# Editing an antibody against a carboxymuconolactone decarboxylase-like protein

An aspartate on one helix stood out at this site, ringed by an antibody's heavy-chain CDR-H2 loop. It belonged to the target, an Actinomycetes carboxymuconolactone decarboxylase-like domain-containing protein. All structures and binding outcomes here were predicted by computer, and none was measured.

Target: MSTPLYLDKAVPAAYAAATDLAREAGVAAEAAGLDRLLVELVNLRVSQLNSCAFCIDLHHRRAVRAGESERRLAVLPAWSETGLFTVQERAALALAESITTLPDADTRRRTEDDSRTVLGDGAFAAVAWVALTMNAFNRISMTSHHPVR

Starting Fv: VH: DVQLQESGPSLVKPSQTLSLTCSVTGDSLSSGAVSWIRKFPGNRLEYMGYVLGTGSKYYNPSLKSRISITRDTSKNQYYLDLNSVTTEDTATYYCANVLLEYWGQGTLVTVSA VL: DIVLTQSPATLSVTPGNSVSLSCRASQSVNHHLHWYQQKSHESPRLLIKAASKRASGIPSRFSGSGSGTDFTLSINSVETEDFGMYFCQQSDELLQTFGGGTKLEIK

Predicted structure:
Amino acid sequence: MSTPLYLDKAVPAAYAAATDLAREAGVAAEAAGLDRLLVELVNLRVSQLNSCAFCIDLHHRRAVRAGESERRLAVLPAWSETGLFTVQERAALALAESITTLPDADTRRRTEDDSRTVLGDGAFAAVAWVALTMNAFNRISMTSHHPVR
Amino acid sequence: DVQLQESGPSLVKPSQTLSLTCSVTGDSLSSGAVSWIRKFPGNRLEYMGYVLGTGSKYYNPSLKSRISITRDTSKNQYYLDLNSVTTEDTATYYCANVLLEYWGQGTLVTVSA
Amino acid sequence: DIVLTQSPATLSVTPGNSVSLSCRASQSVNHHLHWYQQKSHESPRLLIKAASKRASGIPSRFSGSGSGTDFTLSINSVETEDFGMYFCQQSDELLQTFGGGTKLEIK
């Protein structure tokens, strides 16, 4: 197999713009009062759904650094089956999964309505932008074949 | 500018069903979610559960066999039913938004023969 | 269930003095700890959310600190309107729980 082409090195200006977008999503999350634990749960869950090994490793380490528990990380793929996540975290995770998997329109609308009611408009928008940007970075890393170290 | 108001009977007999209504007004909760909380004599607060717009519900496990929380979106009303009450269910009952930021005034329900 | 233990149960203070109220959780609740004031015949009023963020309209004499298992509500220069019950509440799990309360009363 040929050596992977790293999209971040091949078009560094595009990667820099994507990094700026992710930074702005993080600023919006902070302004909306969302804590780092919630944001990293969204990043990690999106990365799990897209099977991005590099991003799963990165965001797992970031979650641990932010003080996340091993128990919550272990059950994150089944977050809806347990009471270990906050009402806000569950709303954020539901929205992030909807954005990532794009179920049918009626299902998306219902998920968005419930999540918006729980989060409020500012936090809803911030979570949506975090999830959108994480989806982009998952695809950049997977197409580049970024290694897990 | 969100207002919640509880209503219902103030006296319920043992073994009956306690039924309360929460009426919600204000811009941000028209499609919303409500939590129910009760305060016993002696100042102990207990979270009872919530309902979301899709009908998704959460109930305190200690009440799960007796509690039902429902809604009528056309009326912006939320309902609490607690079956088979005893004198231990005497409390002030509150509805609140799901994040517990805005509370109704509360309604005292006495369970007595 | 996550148990919240508030101390002291009753705190007597002369207006103008400062006080601190304690809340301890039986396990880490991260920053998902909130403080409420409840005066006689009133509903609970949110004072502090997420351990340290004052709710809208709450005077600056109220402040919160702590994370994990140990939390403190501080009231600088207590005013006569501040007397009443204070509760902590955790939202770290779906089964939210409350502390037993601290009664703040005039000395």

H: and L: mark the antibody's heavy and light chains, and unprefixed residues, such as that aspartate, Asp114, are the target's. Numbering is sequential along each chain. Each candidate was made from the running best and compared with it.

## Around Thr86 and Val87

The first candidate put aspartate in place of H:Tyr50, proline in place of H:Leu99, glycine in place of L:Asp92 and phenylalanine in place of L:Leu94. The tyrosine had rested on Val87 and H:Leu99 on Gln88, while the aspartate grazed Leu84 through Thr86. L:Leu94 had lain against Gly83, Val87 and Arg90, sharing a backbone hydrogen bond with Gly83. Computed binding went down sharply. No reliable pose emerged, so no single edit could be blamed.

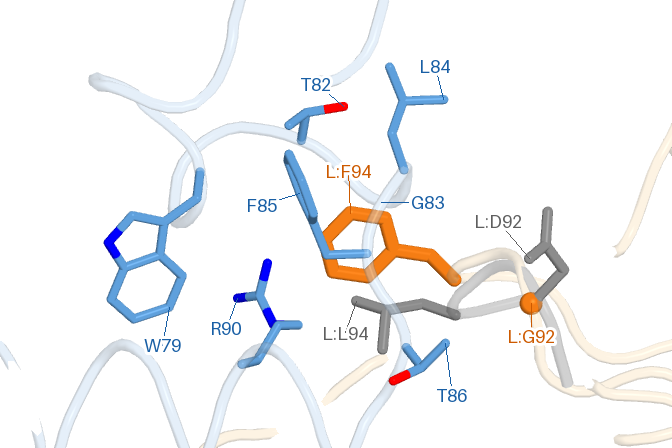
Phenylalanine at L:94 and glycine at L:92, overlaid on the earlier pose near Gly83, Thr86 and Arg90, with old side chains gray, new ones orange and target residues blue. Each close-up shows one of several predicted models, with close polar atoms joined by dashes; some don't hold up in repeat predictions, and the text doesn't count them.

Next came phenylalanine in place of L:His32, which hydrogen-bonded to Asp35 and touched Thr86. Computed binding fell steeply. The new ring kept only the Thr86 contact, and a bulky, nonpolar group probably suited this acidic neighborhood poorly.

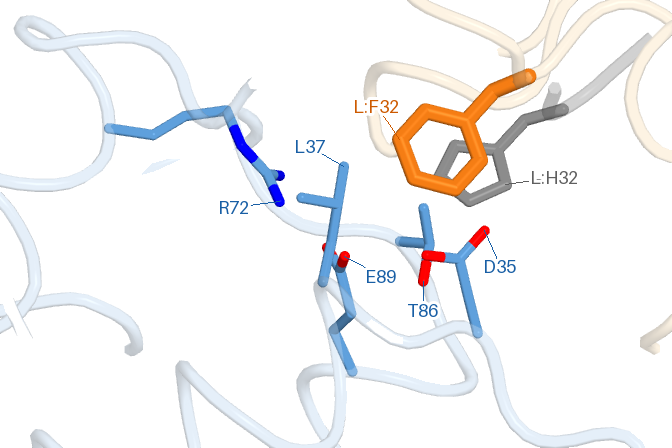
Phenylalanine at L:32 with Asp35, Thr86 and Glu89.

Tryptophan in place of H:Tyr50, on Val87, was paired with tyrosine in place of L:Ser91, which skimmed Thr86. Computed binding held level. The tyrosine settled against Thr86, but the tryptophan hardly reached Val87 and H:Thr54 lost its backbone hydrogen bond to Asp114. Gains and losses may have canceled.

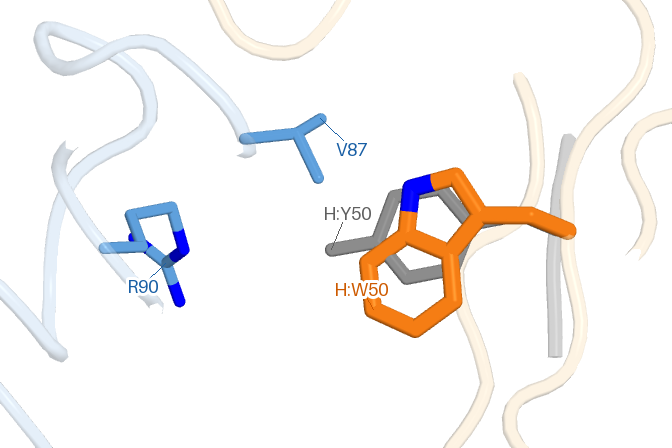
Tryptophan at H:50 with Val87 and Arg90.

## CDR-H2 and its neighbors

Tryptophan in place of H:Tyr50 returned, now with tyrosine in place of H:Leu52, which leaned on Asp114. Computed binding went down. The new tyrosine added contact with Val118, but the same backbone bond disappeared, and both H:50 and L:Leu94 loosened from Val87. Two enlarged side chains may have crowded the loop.

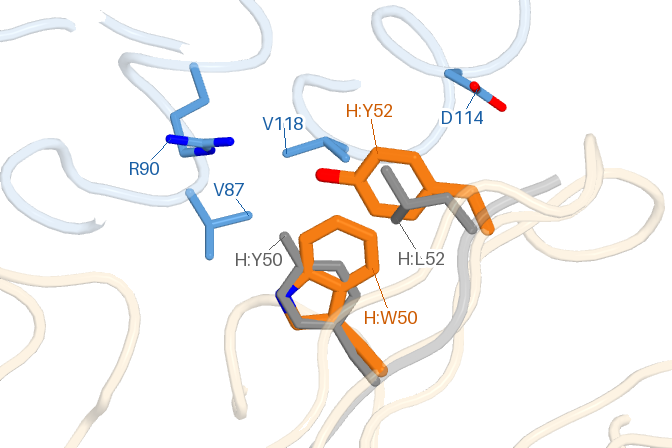
Tyrosine at H:52 and tryptophan at H:50 with Val87, Asp114 and Val118.

Another candidate had leucine in place of H:Tyr50, Val87's neighbor, and aspartate in place of H:Ser31, which had no lasting contact. It lowered computed binding. The aspartate found no partner, the leucine only brushed Val87, and L:Leu94 slipped off that valine. Looser packing was one possible cause.

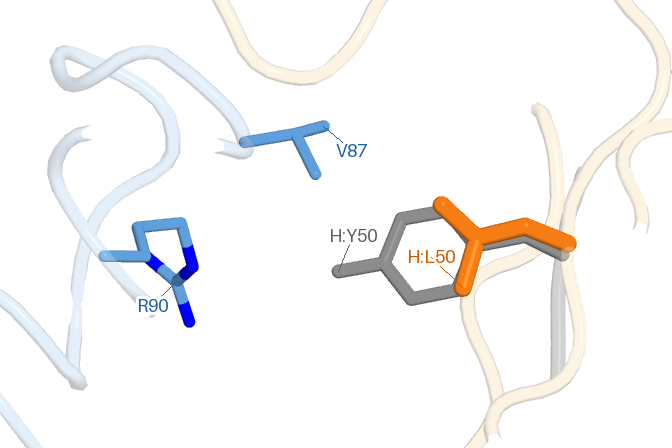
Leucine at H:50 with Val87 and Arg90.

Histidine went in place of H:Gly53, whose backbone hydrogen-bonded to Asp114. Computed binding barely moved. The histidine only grazed Asp113 and Asp114, suggesting that this particular bond was dispensable.

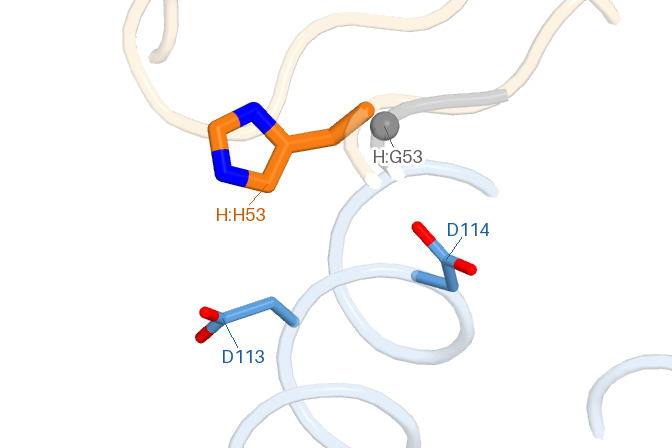
Histidine at H:53 with Asp113 and Asp114.

## Both flanks of the site

One candidate put isoleucine in place of H:Leu52 (on Asp114), H:Leu99 (on Gln88) and L:Leu94 (on Gly83, Val87 and Arg90), plus aspartate in place of L:Glu93 (on Leu84). Computed binding went down a long way. The heavy-chain contacts survived, with Val118 added, but L:Ile94 missed Val87 and the shorter aspartate scarcely reached Leu84. Poorer CDR-L3 fit may have contributed, though no edit was isolated.

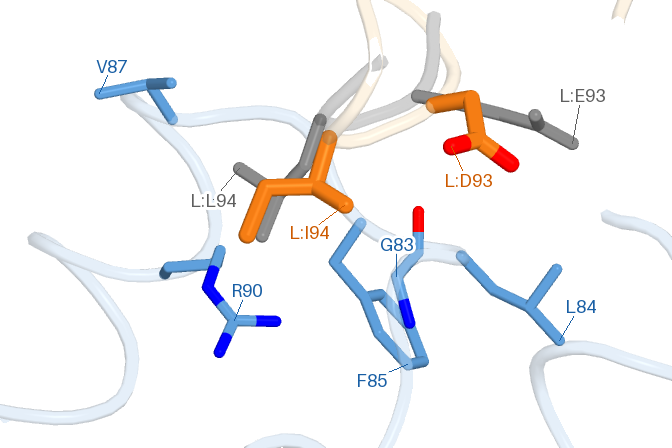
Isoleucine at L:94 and aspartate at L:93 with Gly83, Leu84, Val87 and Arg90.

Serine in place of H:Thr54 came with asparagine in place of L:His32. The threonine had touched Arg110 and Asp114, hydrogen-bonding to the latter through backbone and side chain; the histidine had engaged Asp35 and Thr86. Computed binding went up, and this became the running best. Serine kept the hydrogen bonds and the Arg110 contact, while asparagine merely brushed Thr86 and L:Asn30 eased off Leu37. The contacts did not explain the gain, but they showed that the histidine's bond to Asp35 was not essential.

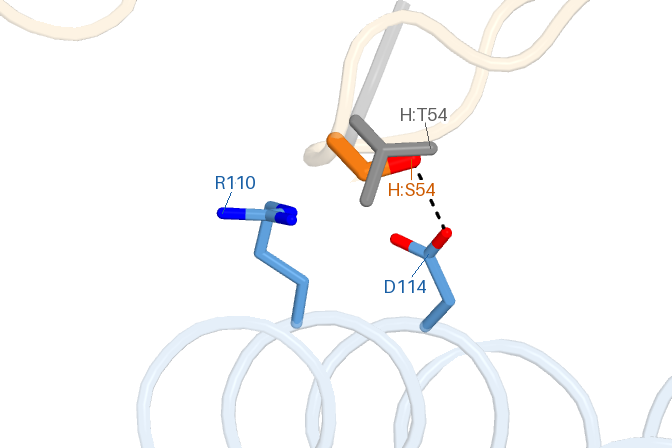
Serine at H:54 with Arg110 and Asp114.

## The light-chain loops

Arginine was then tried in place of L:Asn30, by now only grazing Leu37. Computed binding rose, and the arginine was carried forward. It lay against Leu37 and formed salt bridges with Asp35 and Glu89. Pairing with those acids apparently outweighed repulsion from nearby Arg72.

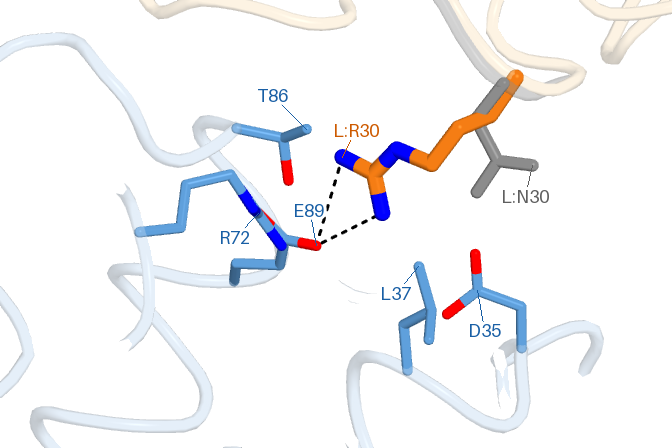
Arginine at L:30 with Asp35, Leu37, Arg72 and Glu89.

Asparagine in place of L:Asp92, which skimmed Leu84, Phe85 and Thr86, left computed binding about the same. The light contacts persisted, so this charge seemed to matter little.

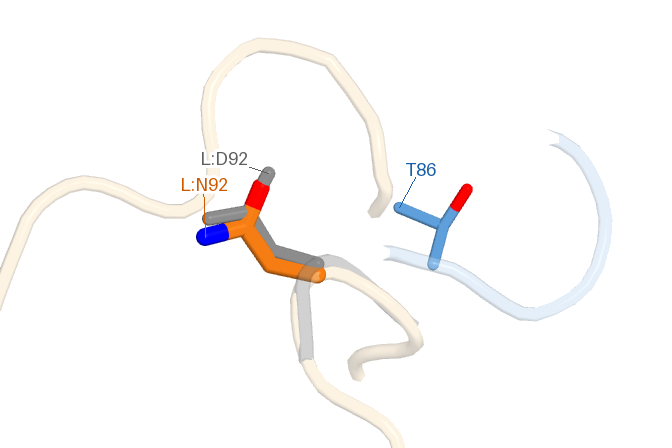
Asparagine at L:92 with Thr86.

## Thr117, Val118 and the light-chain side

Leucine in place of H:Ala33, which grazed Thr117, was combined with serine in place of L:Asn32, which grazed Thr86. Down went computed binding. The leucine pressed against Thr117, but the serine had no stable contact and H:Tyr50 came off Val87. The added bulk may have shifted the fit, or the serine may have been too short.

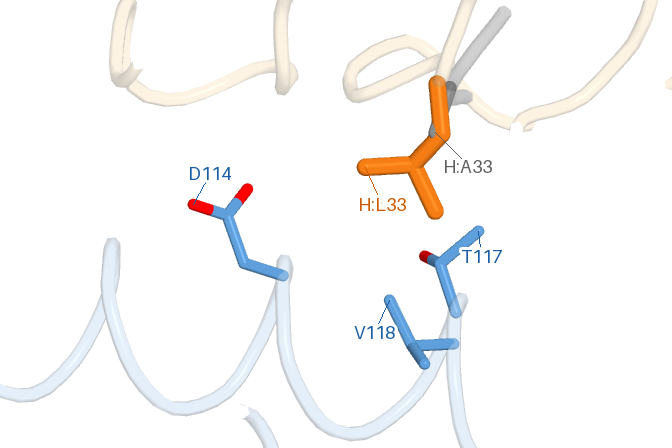
Leucine at H:33 with Asp114, Thr117 and Val118.

With isoleucine in place of H:Val98, which sat on Val118, computed binding stayed flat. The larger side chain also reached Val87, but L:Arg30 lost its salt bridge to Asp35, perhaps offsetting the hydrophobic gain.

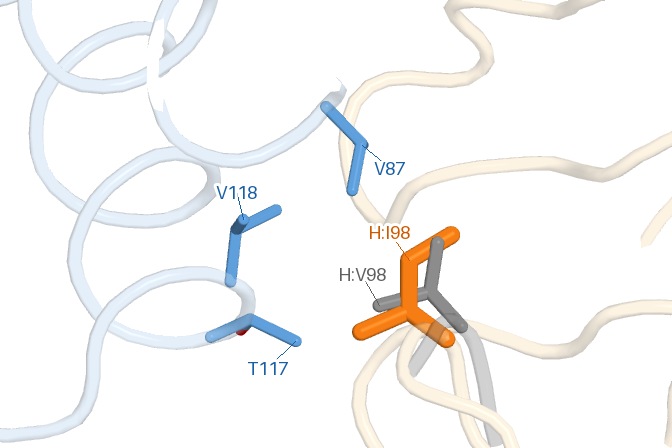
Isoleucine at H:98 with Val87 and Val118.

Histidine in place of H:Gly32, which brushed Thr117, accompanied tyrosine in place of L:Arg30, the partner of Asp35, Glu89 and Leu37. Computed binding dropped. The histidine rested on Thr117 and the tyrosine on Leu37, but the salt bridges vanished, as did H:Gly53's bond to Asp114. Losing the positive charge was the likeliest cause, though it was not isolated.

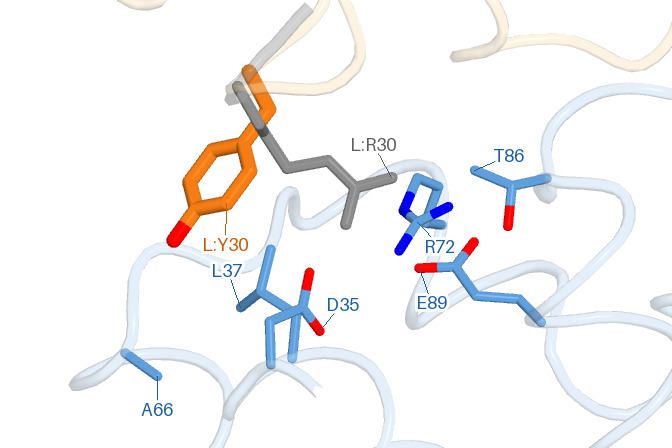
Tyrosine at L:30 with Asp35, Leu37 and Glu89.

Arginine in place of H:Gly32, near Thr117, was tried with asparagine in place of L:Asp92, near Leu84 through Thr86. Computed binding was essentially unchanged. Both still made only glancing contact, which probably explained why.

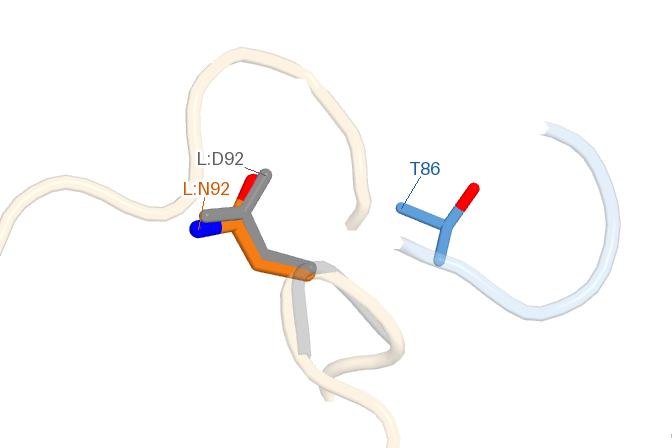
Asparagine at L:92 with Thr86.

Tyrosine went in place of L:Leu94, which was backbone-bonded to Gly83 and nestled against Val87 and Arg90. Computed binding went down. Those contacts all remained and a backbone bond to Phe85 appeared, so they offered no explanation; the ring may have fitted less comfortably.

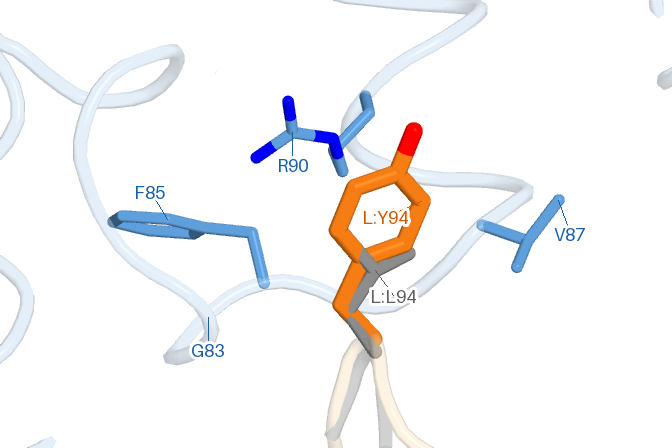
Tyrosine at L:94 with Gly83, Phe85, Val87 and Arg90.

## CDR-H1 and the surrounding loops

Aspartate in place of H:Ser30, which skimmed Thr117, came with threonine in place of H:Ser31, which had no regular partner. There was no real change in computed binding. Neither new residue held a contact, suggesting both lay outside the working interface.

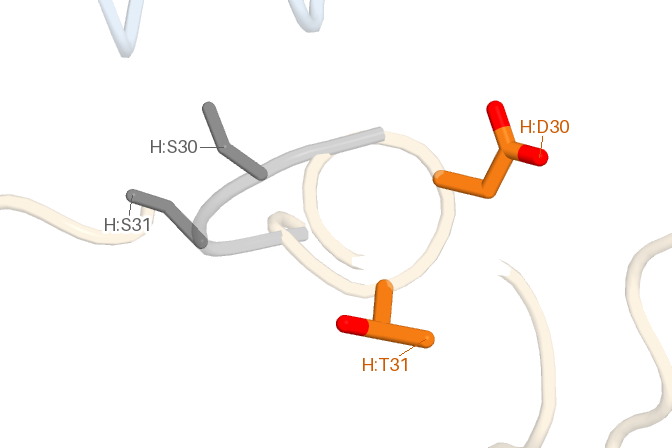
Aspartate at H:30 and threonine at H:31, with the old binder overlaid on the new pose and no target residue near enough to draw.

A further candidate put lysine in place of H:Gly32 (grazing Thr117), lysine in place of H:Ser56 (grazing Asp114), isoleucine in place of H:Val98 (on Val118) and proline in place of L:Leu95 (no lasting contact). Computed binding went up, and all four edits were kept. H:Lys32 brushed Thr117, H:Lys56 brushed Thr111 and Asp114, and the proline stayed clear. The isoleucine spanned Val87 and Val118 as H:Tyr50 and L:Leu94 left Val87, and L:Glu93 regained Leu84. Isoleucine alone had been neutral, so positive charge near Asp114 or a stiffer CDR-L3 may have helped, but the credit could not be divided.

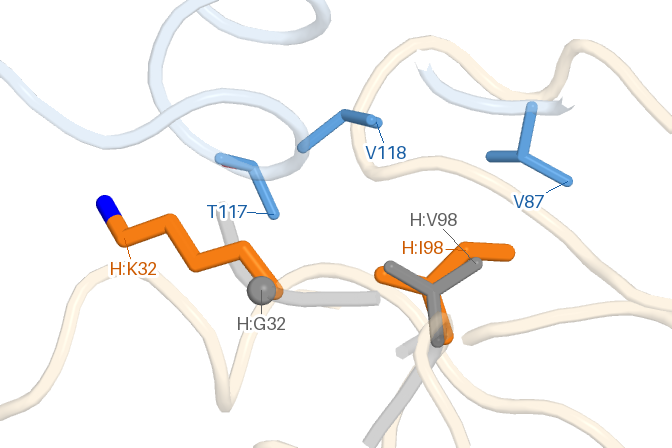
Isoleucine at H:98 and lysine at H:32 with Val87, Thr117 and Val118.

## What this target wants

That candidate was the overall best, with a confidently modelled interface and computed binding far above the start. It carried H:Lys32, H:Ser54, H:Lys56, H:Ile98, L:Arg30, L:Asn32 and L:Pro95.

Final Fv: VH: DVQLQESGPSLVKPSQTLSLTCSVTGDSLSSKAVSWIRKFPGNRLEYMGYVLGSGKKYYNPSLKSRISITRDTSKNQYYLDLNSVTTEDTATYYCANILLEYWGQGTLVTVSA VL: DIVLTQSPATLSVTPGNSVSLSCRASQSVRHNLHWYQQKSHESPRLLIKAASKRASGIPSRFSGSGSGTDFTLSINSVETEDFGMYFCQQSDELPQTFGGGTKLEIK

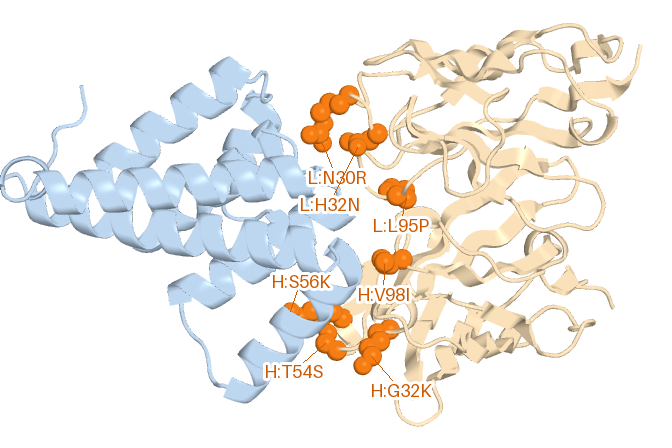
The final complex, with the target pale blue, the binder pale orange and side chains that differ from the start as orange spheres.

The predictions favor a long, positive side chain at L:30 to reach Asp35 and Glu89, and a small hydroxyl residue at H:54 to hydrogen-bond with Asp114, with H:Leu52 alongside. They favor aliphatic residues across the middle: H:Ile98 over Val87 and Val118, H:Leu99 on Gln88, and L:Leu94 against Gly83 and Arg90. L:Glu93 on Leu84 and H:Leu29, touching Arg116 and backbone-bonded to Thr117, complete the modelled interface.

They disfavor phenylalanine at L:32, where polar asparagine was accommodated, and tyrosine at L:94. Less certainly, since the edits came in groups, they argue against replacing H:Tyr50 or giving up the charge at L:30. Extra contact alone did not reliably raise computed binding.